Researcher: The binder covers a face of strands and neighboring loops on 3-hydroxyacyl-ACP dehydratase from Elusimicrobiaceae.

The target sequence is MSLETALKNCFTGRRENRFLYLIPPGFPAFEGHFPGNPLLPAVCQTGLCADALSRQEGKPLEISAVARAKFMRPVLPGAQVQITLTPRPDGKTLCELADPISGQKFSQIIVQVKERV

The starting nanobody is QVQLVESGGGLVQAGDSLRVSCAGSGFTFSNYLLGWFRQAPGKEREFVASINNNDVAYYADSVRGRFTISRDNAESMMYLQMNSLKPEDTAVYYCAATPILTFETLKPPYKWYWGQGTQVTVSS

Modeller: Every structure and every shift in binding here is computed, with no measurement to confirm it. Numbering runs sequentially along each chain, without an antibody scheme. All changes are in the binder, and each candidate is compared with the parent, the best design so far.

Researcher: Val56 in CDR2 rests on target Asn9, and Phe103 in CDR3 lies across target Gly13, Arg14, Arg15, Arg18 and Leu20. What about Val56 to Tyr with Phe103 to Lys?

Modeller: Predicted binding is much weaker, and no reliable complex emerges. Lysine brings positive charge to an arginine-rich patch, a plausible problem, though Tyr56 may contribute.

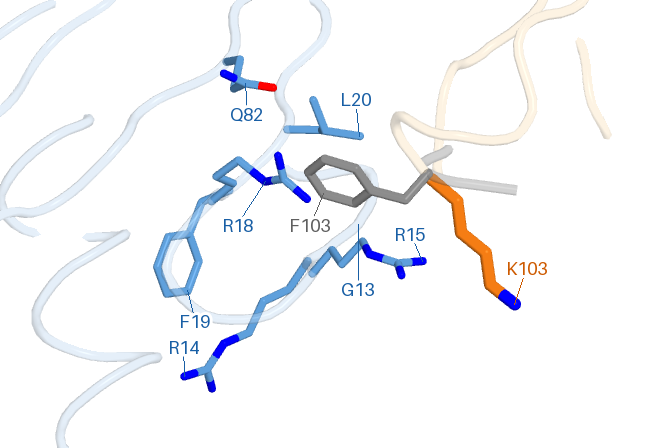
Phe103 to Lys near target Arg14, Arg15 and Arg18, with the old side chain gray, the new one orange and the target blue. Only one of the repeated predictions is pictured each time, with dashes for its possible hydrogen bonds; the text counts only contacts that most of the models share.

Researcher: Tyr58 in CDR2 covers target Met1, Pro24, Gly26 and Pro28, while Thr102 grazes target Thr12 and Leu20. Suppose we change Tyr58 to Val and Thr102 to Trp?

Modeller: The predicted effect is strongly negative, leaving the placement uncertain. Valine may be too short to cover the prolines, or tryptophan too bulky.

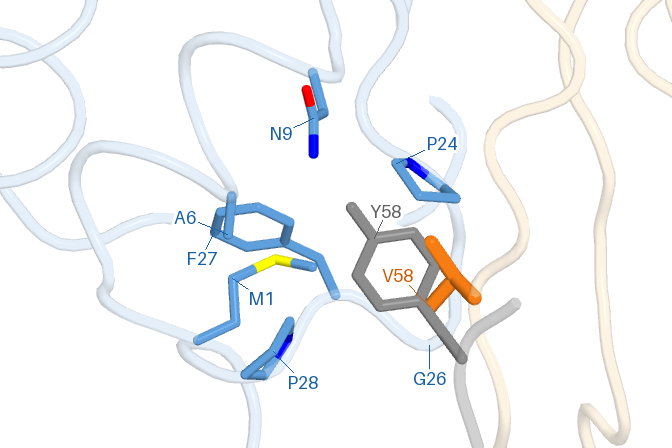
Tyr58 to Val near target Met1, Pro24, Gly26 and Pro28.

Researcher: Leu101 in CDR3 makes backbone hydrogen bonds with target Thr12 and Gln80, and touches target Ile101. How about Leu101 to Pro with Phe103 to Ser?

Modeller: This is expected to be a far weaker binder, without a dependable pose. Proline cannot donate a backbone hydrogen bond and serine lacks the ring's surface, so either could matter.

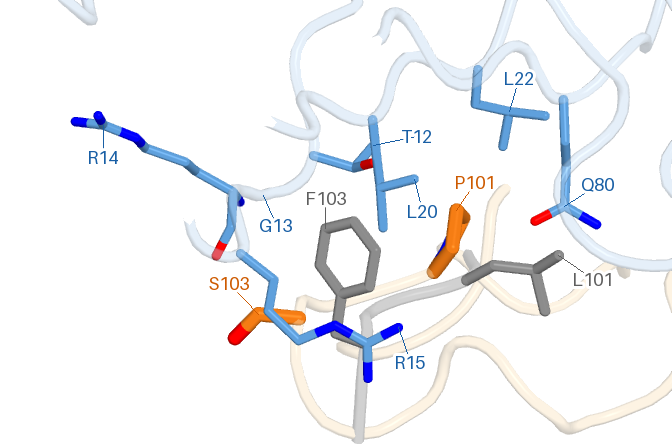
Leu101 to Pro and Phe103 to Ser near target Thr12, Arg15, Leu20 and Gln80.

Researcher: Leu33 in CDR1 meets target Leu22. In CDR3, Pro99's backbone bonds to target Gln80, and Leu106 contacts target Pro100 and Ile101. What of Leu33 to Tyr, Pro99 to Asp, Thr102 to Val and Leu106 to Tyr?

Modeller: The combination is computed to be highly unfavorable. No trustworthy arrangement is found, so the cause cannot be assigned.

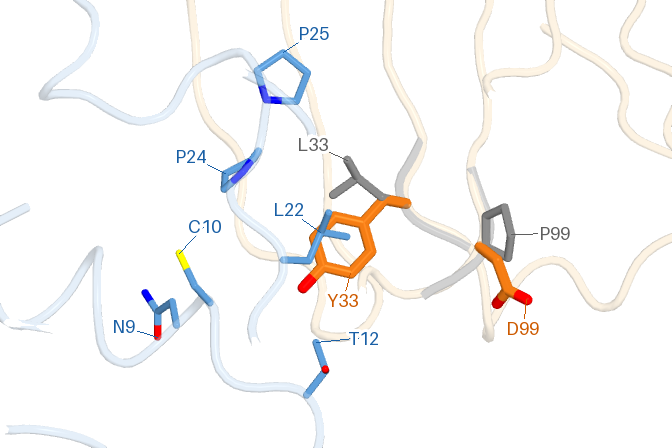
Leu33 to Tyr and Pro99 to Asp, laid onto the parent's pose, near target Thr12, Leu22 and Pro25.

Researcher: In CDR3, Thr98 brushes target Gln80 and Trp112 sits against target Pro25. And Tyr58 to Ile, Thr98 to Gly, Leu106 to Gly and Trp112 to Tyr?

Modeller: Predicted binding is far weaker, with the docking unresolved. Every side chain shrinks, probably sacrificing contact, and the glycines may loosen the loop.

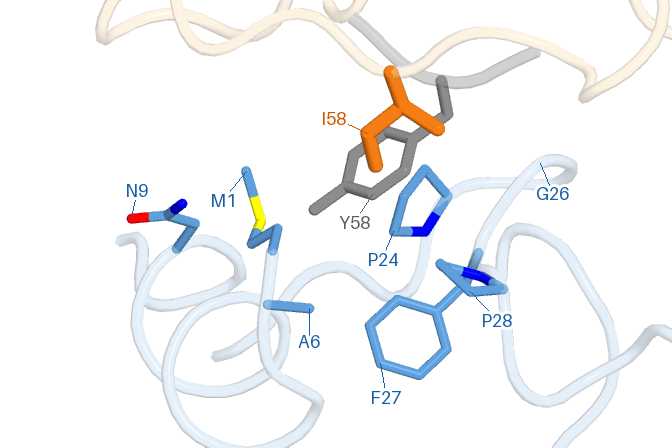
Tyr58 to Ile near target Met1, Pro24, Gly26 and Pro28.

Researcher: Tyr110 in CDR3 hydrogen-bonds to the backbone of target Gly78 and leans on target Gln80. What follows from Tyr110 to Trp with Phe103 to Gln?

Modeller: A large negative effect is predicted, and the pose is unreliable. Tryptophan lacks tyrosine's hydroxyl, and glutamine may cover the arginine patch less well than a ring.

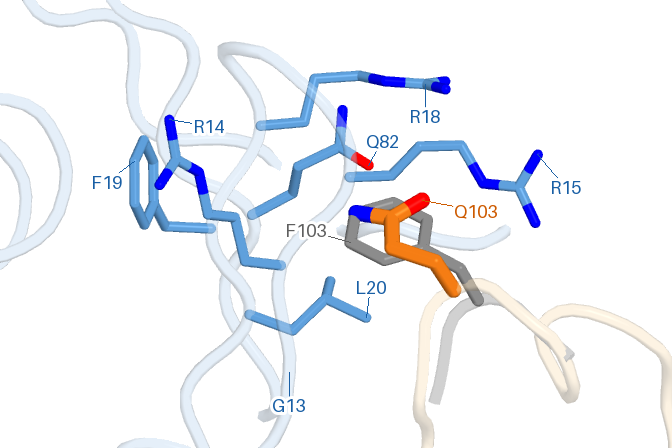
Phe103 to Gln near target Arg14, Arg15, Arg18 and Leu20.

Researcher: Take Leu33 to Ala, beside target Leu22, and Leu101 to His, beside target Gln80 and Ile101.

Modeller: That candidate is expected to be a much weaker binder and has no convincing placement. Both changes presumably give up hydrophobic contact.

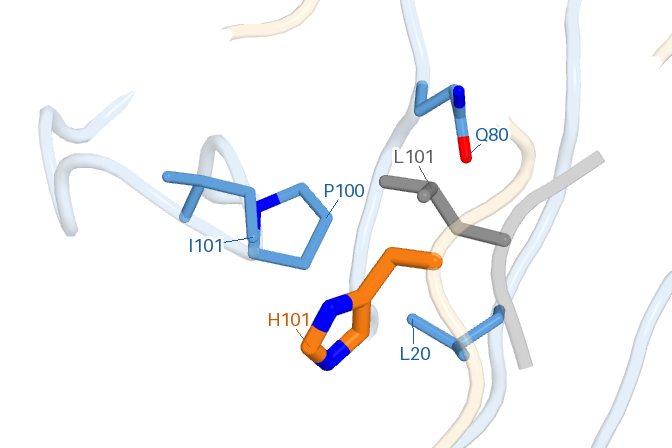
Leu101 to His near target Gln80, Pro100 and Ile101.

Researcher: Asn52 in CDR2 just reaches target Asn9. What about Asn52 to Arg, Val56 to Ile, Phe103 to Glu and Tyr110 to Pro?

Modeller: Together they are computed to be very unfavorable. Arg52 bonds to the backbone of target Asn9 and Phe11, and Ile56 keeps the Asn9 contact. But Glu103 holds only target Arg15, Pro110 meets only target Ile101, and Leu106 loses target Pro100. Opposite charge at 103 apparently does not make up for the lost packing.

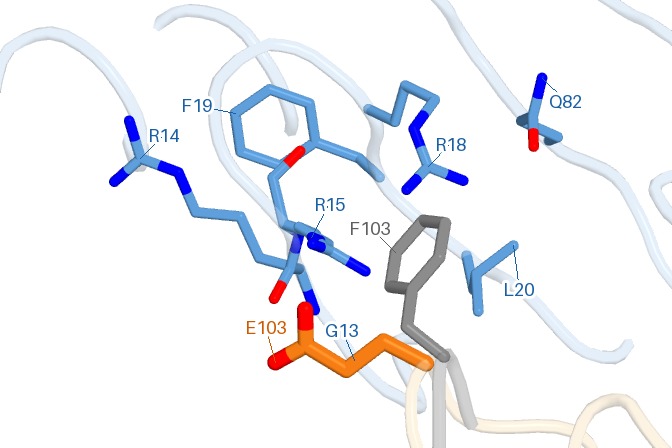
Phe103 to Glu near target Arg14, Arg15, Arg18 and Leu20.

Researcher: Consider Leu33 to Phe, at target Leu22, with Pro99 to Leu, whose backbone meets target Gln80.

Modeller: Predicted binding is stronger, and this becomes the parent. Phe33 reaches target Pro24 and Pro25 as well as Leu22, and Leu99 keeps the backbone bond, although Tyr58 loses target Pro28. An aromatic face suits proline rings, which may explain the gain, but neither change appears alone.

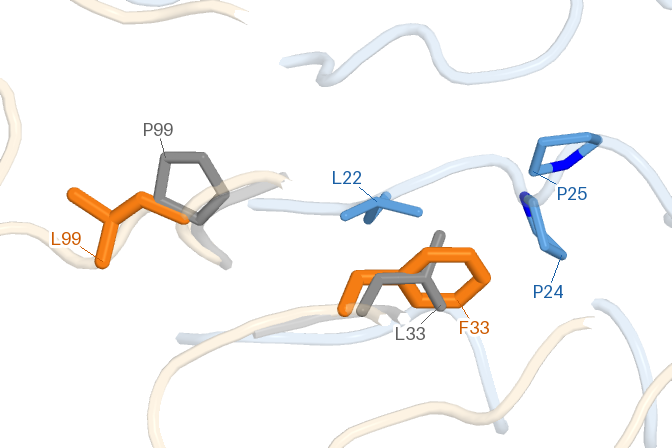
Leu33 to Phe and Pro99 to Leu near target Leu22, Pro24 and Pro25.

Researcher: Ser50 in CDR2 skims target Pro24, Pro25 and Gly26, and Tyr110 now rests on target Gln80. How do Ser50 to Phe and Tyr110 to Val fare?

Modeller: The predicted effect is sharply negative. Phe50 contacts target Pro24 and Asn52 gains a bond to target Asn9's backbone, but Phe33 loses target Pro25 and Tyr58 loses target Gly26, suggesting crowding. Val110 hardly reaches the target.

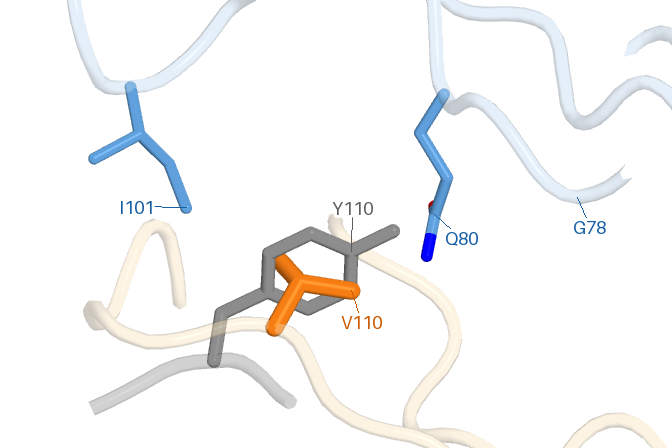
Tyr110 to Val near target Gly78, Gln80 and Ile101.

Researcher: Ile100 in CDR3 lies against target Thr12, and Phe103 now also has a backbone bond to target Arg15. What about Ile100 to Asn with Phe103 to Tyr?

Modeller: Predicted binding is much weaker. Yet Asn100 still meets Thr12, and Tyr103 keeps the ring's contacts while adding a hydrogen bond to target Gln82. The contacts don't explain the loss, though burying polar groups may be costly.

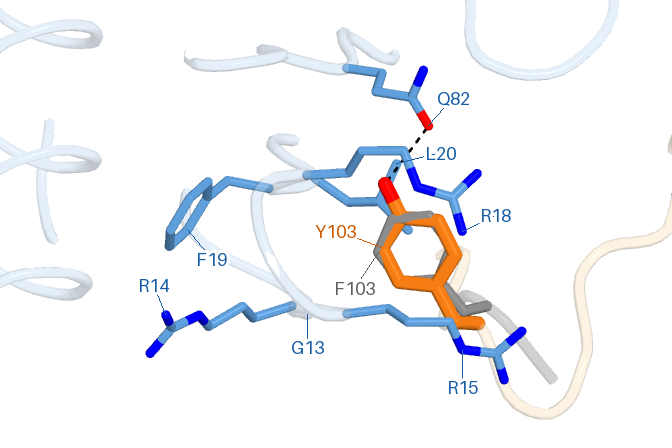
Phe103 to Tyr near target Arg15, Arg18, Leu20 and Gln82.

Researcher: Thr98 lightly touches target Leu22 and Gln80. What does Thr98 to Leu do?

Modeller: It is computed to be favorable and is carried forward. Leu98 adds only a faint contact with target Gly78, and Asn52 gains the bond to target Asn9's backbone, which weaker candidates also had. Leucine may fill space better or steady CDR3.

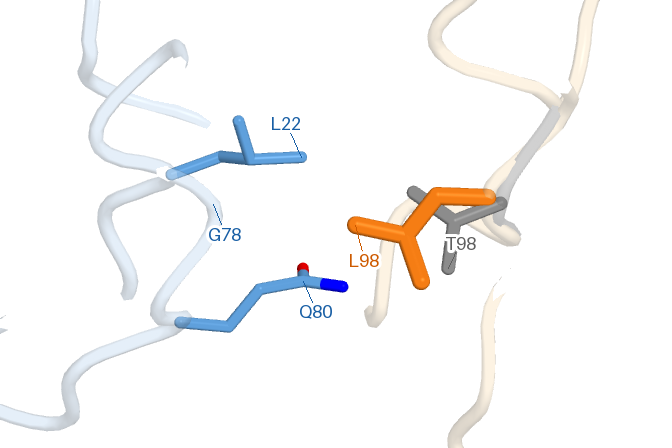
Thr98 to Leu near target Leu22, Gly78 and Gln80.

Researcher: Leu101 and Tyr110 both contact target Gln80 and Ile101, Val56 meets target Asn9, and Thr102 grazes target Leu20. Suppose Val56 to Leu, Leu101 to Met, Thr102 to Ala and Tyr110 to Arg?

Modeller: A far weaker binder is expected. Leu56 adds target Met1, Met101 adds target Pro100, and Arg110 trades Gln80 for a salt bridge with target Asp99. However, Asn52 loses its bond, and framework Phe37 and Asp61 lose target Pro25 and Glu31 respectively, so the binder may have shifted.

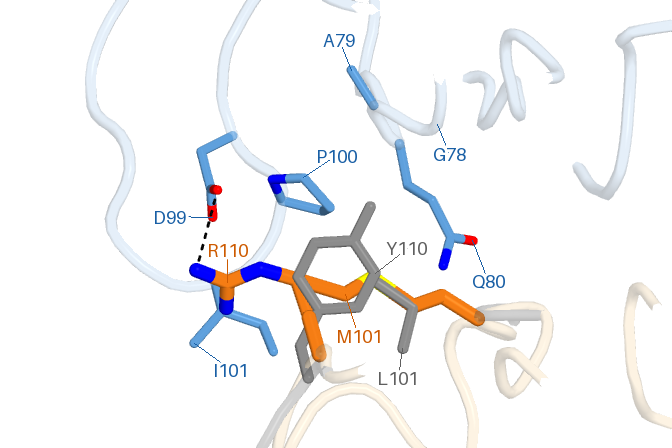
Leu101 to Met and Tyr110 to Arg near target Gln80, Asp99, Pro100 and Ile101.

Researcher: With Asn52 bonded to target Asn9 and Phe103 on the arginine patch, what of Asn52 to Asp, Leu101 to Phe, Phe103 to Leu and Tyr110 to Asn?

Modeller: The predicted effect is heavily negative, with no credible complex. Altering several interface residues at once may disrupt the fit, but none can be singled out.

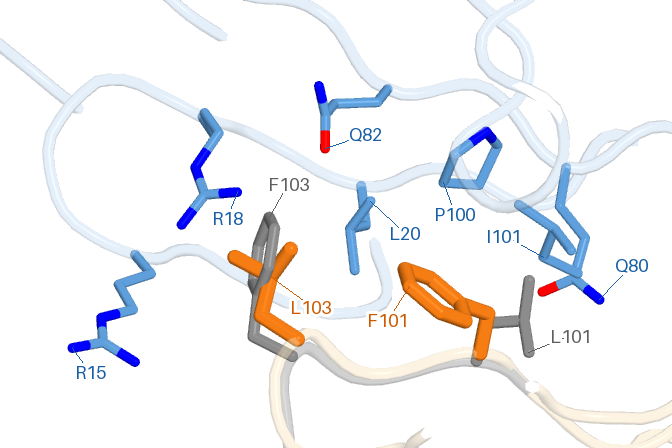
Phe103 to Leu and Leu101 to Phe near target Arg15, Arg18, Gln80 and Ile101.

Researcher: In CDR3, Glu104 forms a salt bridge with target Arg15, and Pro108 brushes target Ile101. How about Glu104 to Asp and Pro108 to Leu?

Modeller: Predicted binding is much weaker. Asp104 keeps the bridge, while Leu108 makes no lasting contact. That explains little, though removing proline could alter the loop's shape.

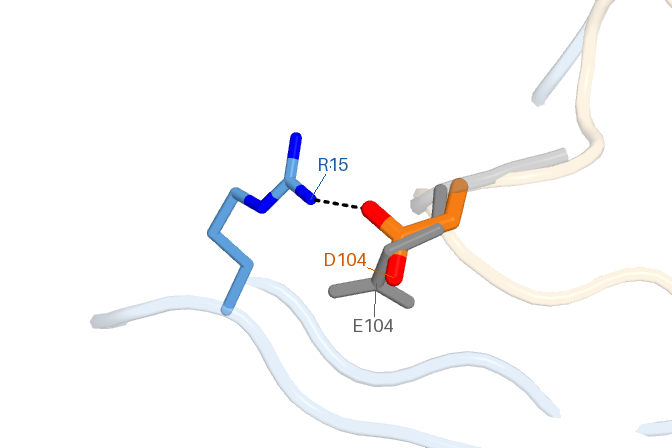
Glu104 to Asp near target Arg15.

Researcher: Asp55 in CDR2 has no stable target contact, and Tyr110 lies against target Gln80 and Ile101. What about Asp55 to Gly, Glu104 to Asp, Pro108 to Leu and Tyr110 to Ser?

Modeller: This is expected to be a stronger binder and replaces the parent. Ser110 hydrogen-bonds to target Gln80, Asp104 keeps its bridge, Leu108 grazes target Ile101, and Gly55 stays clear. Asn52 loses its bond. Since the previous candidate shares Asp104 and Leu108, the reversal comes from Gly55, Ser110 or both. Serine may leave the loop more room, or glycine may ease the CDR2 turn.

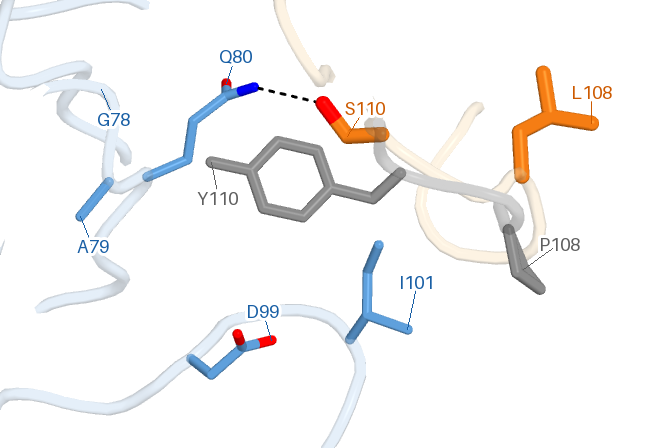
Tyr110 to Ser and Pro108 to Leu near target Gln80, Asp99 and Ile101.

Researcher: Which design is best overall?

Modeller: That one, carrying Phe33, Gly55, Leu98, Leu99, Asp104, Leu108 and Ser110. Its predicted binding is far stronger than the starting design's, and its modelled interface is confident.

Its sequence is QVQLVESGGGLVQAGDSLRVSCAGSGFTFSNYFLGWFRQAPGKEREFVASINNNGVAYYADSVRGRFTISRDNAESMMYLQMNSLKPEDTAVYYCAALLILTFDTLKLPSKWYWGQGTQVTVSS

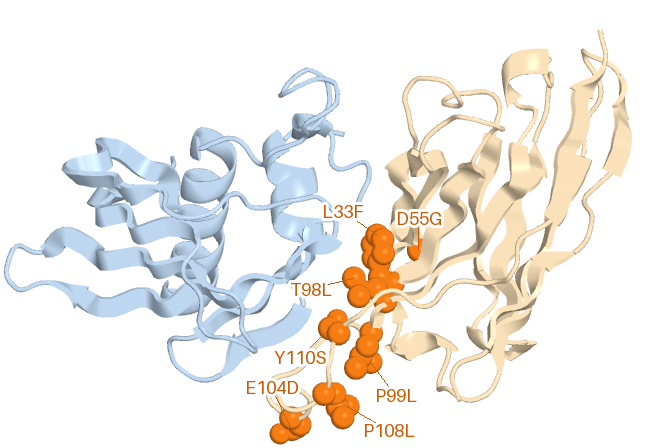
The whole final complex, with the target pale blue, the binder pale orange and side chains that differ from the start as orange spheres.

Researcher: What does this target want from a binder?

Modeller: The predictions favor aromatic side chains around target Pro24, Pro25 and Gly26, supplied by binder Phe33, Phe37, Phe47, Tyr58 and Trp112, with a small Ser50 bonding to the Pro25 backbone. In CDR3, they favor leucines at 98, 99 and 101, the latter two making backbone bonds to target Gln80, which Ser110 also engages. Ile100 covers target Thr12, Phe103 spans the arginine patch and target Leu20, and an acid at 104 pairs with target Arg15.

They argue against bulk at binder position 50 and against replacing Tyr58, Leu101 or Phe103, although those changes always came with others. Extra hydrogen bonds or salt bridges are not enough on their own, especially where existing packing is lost.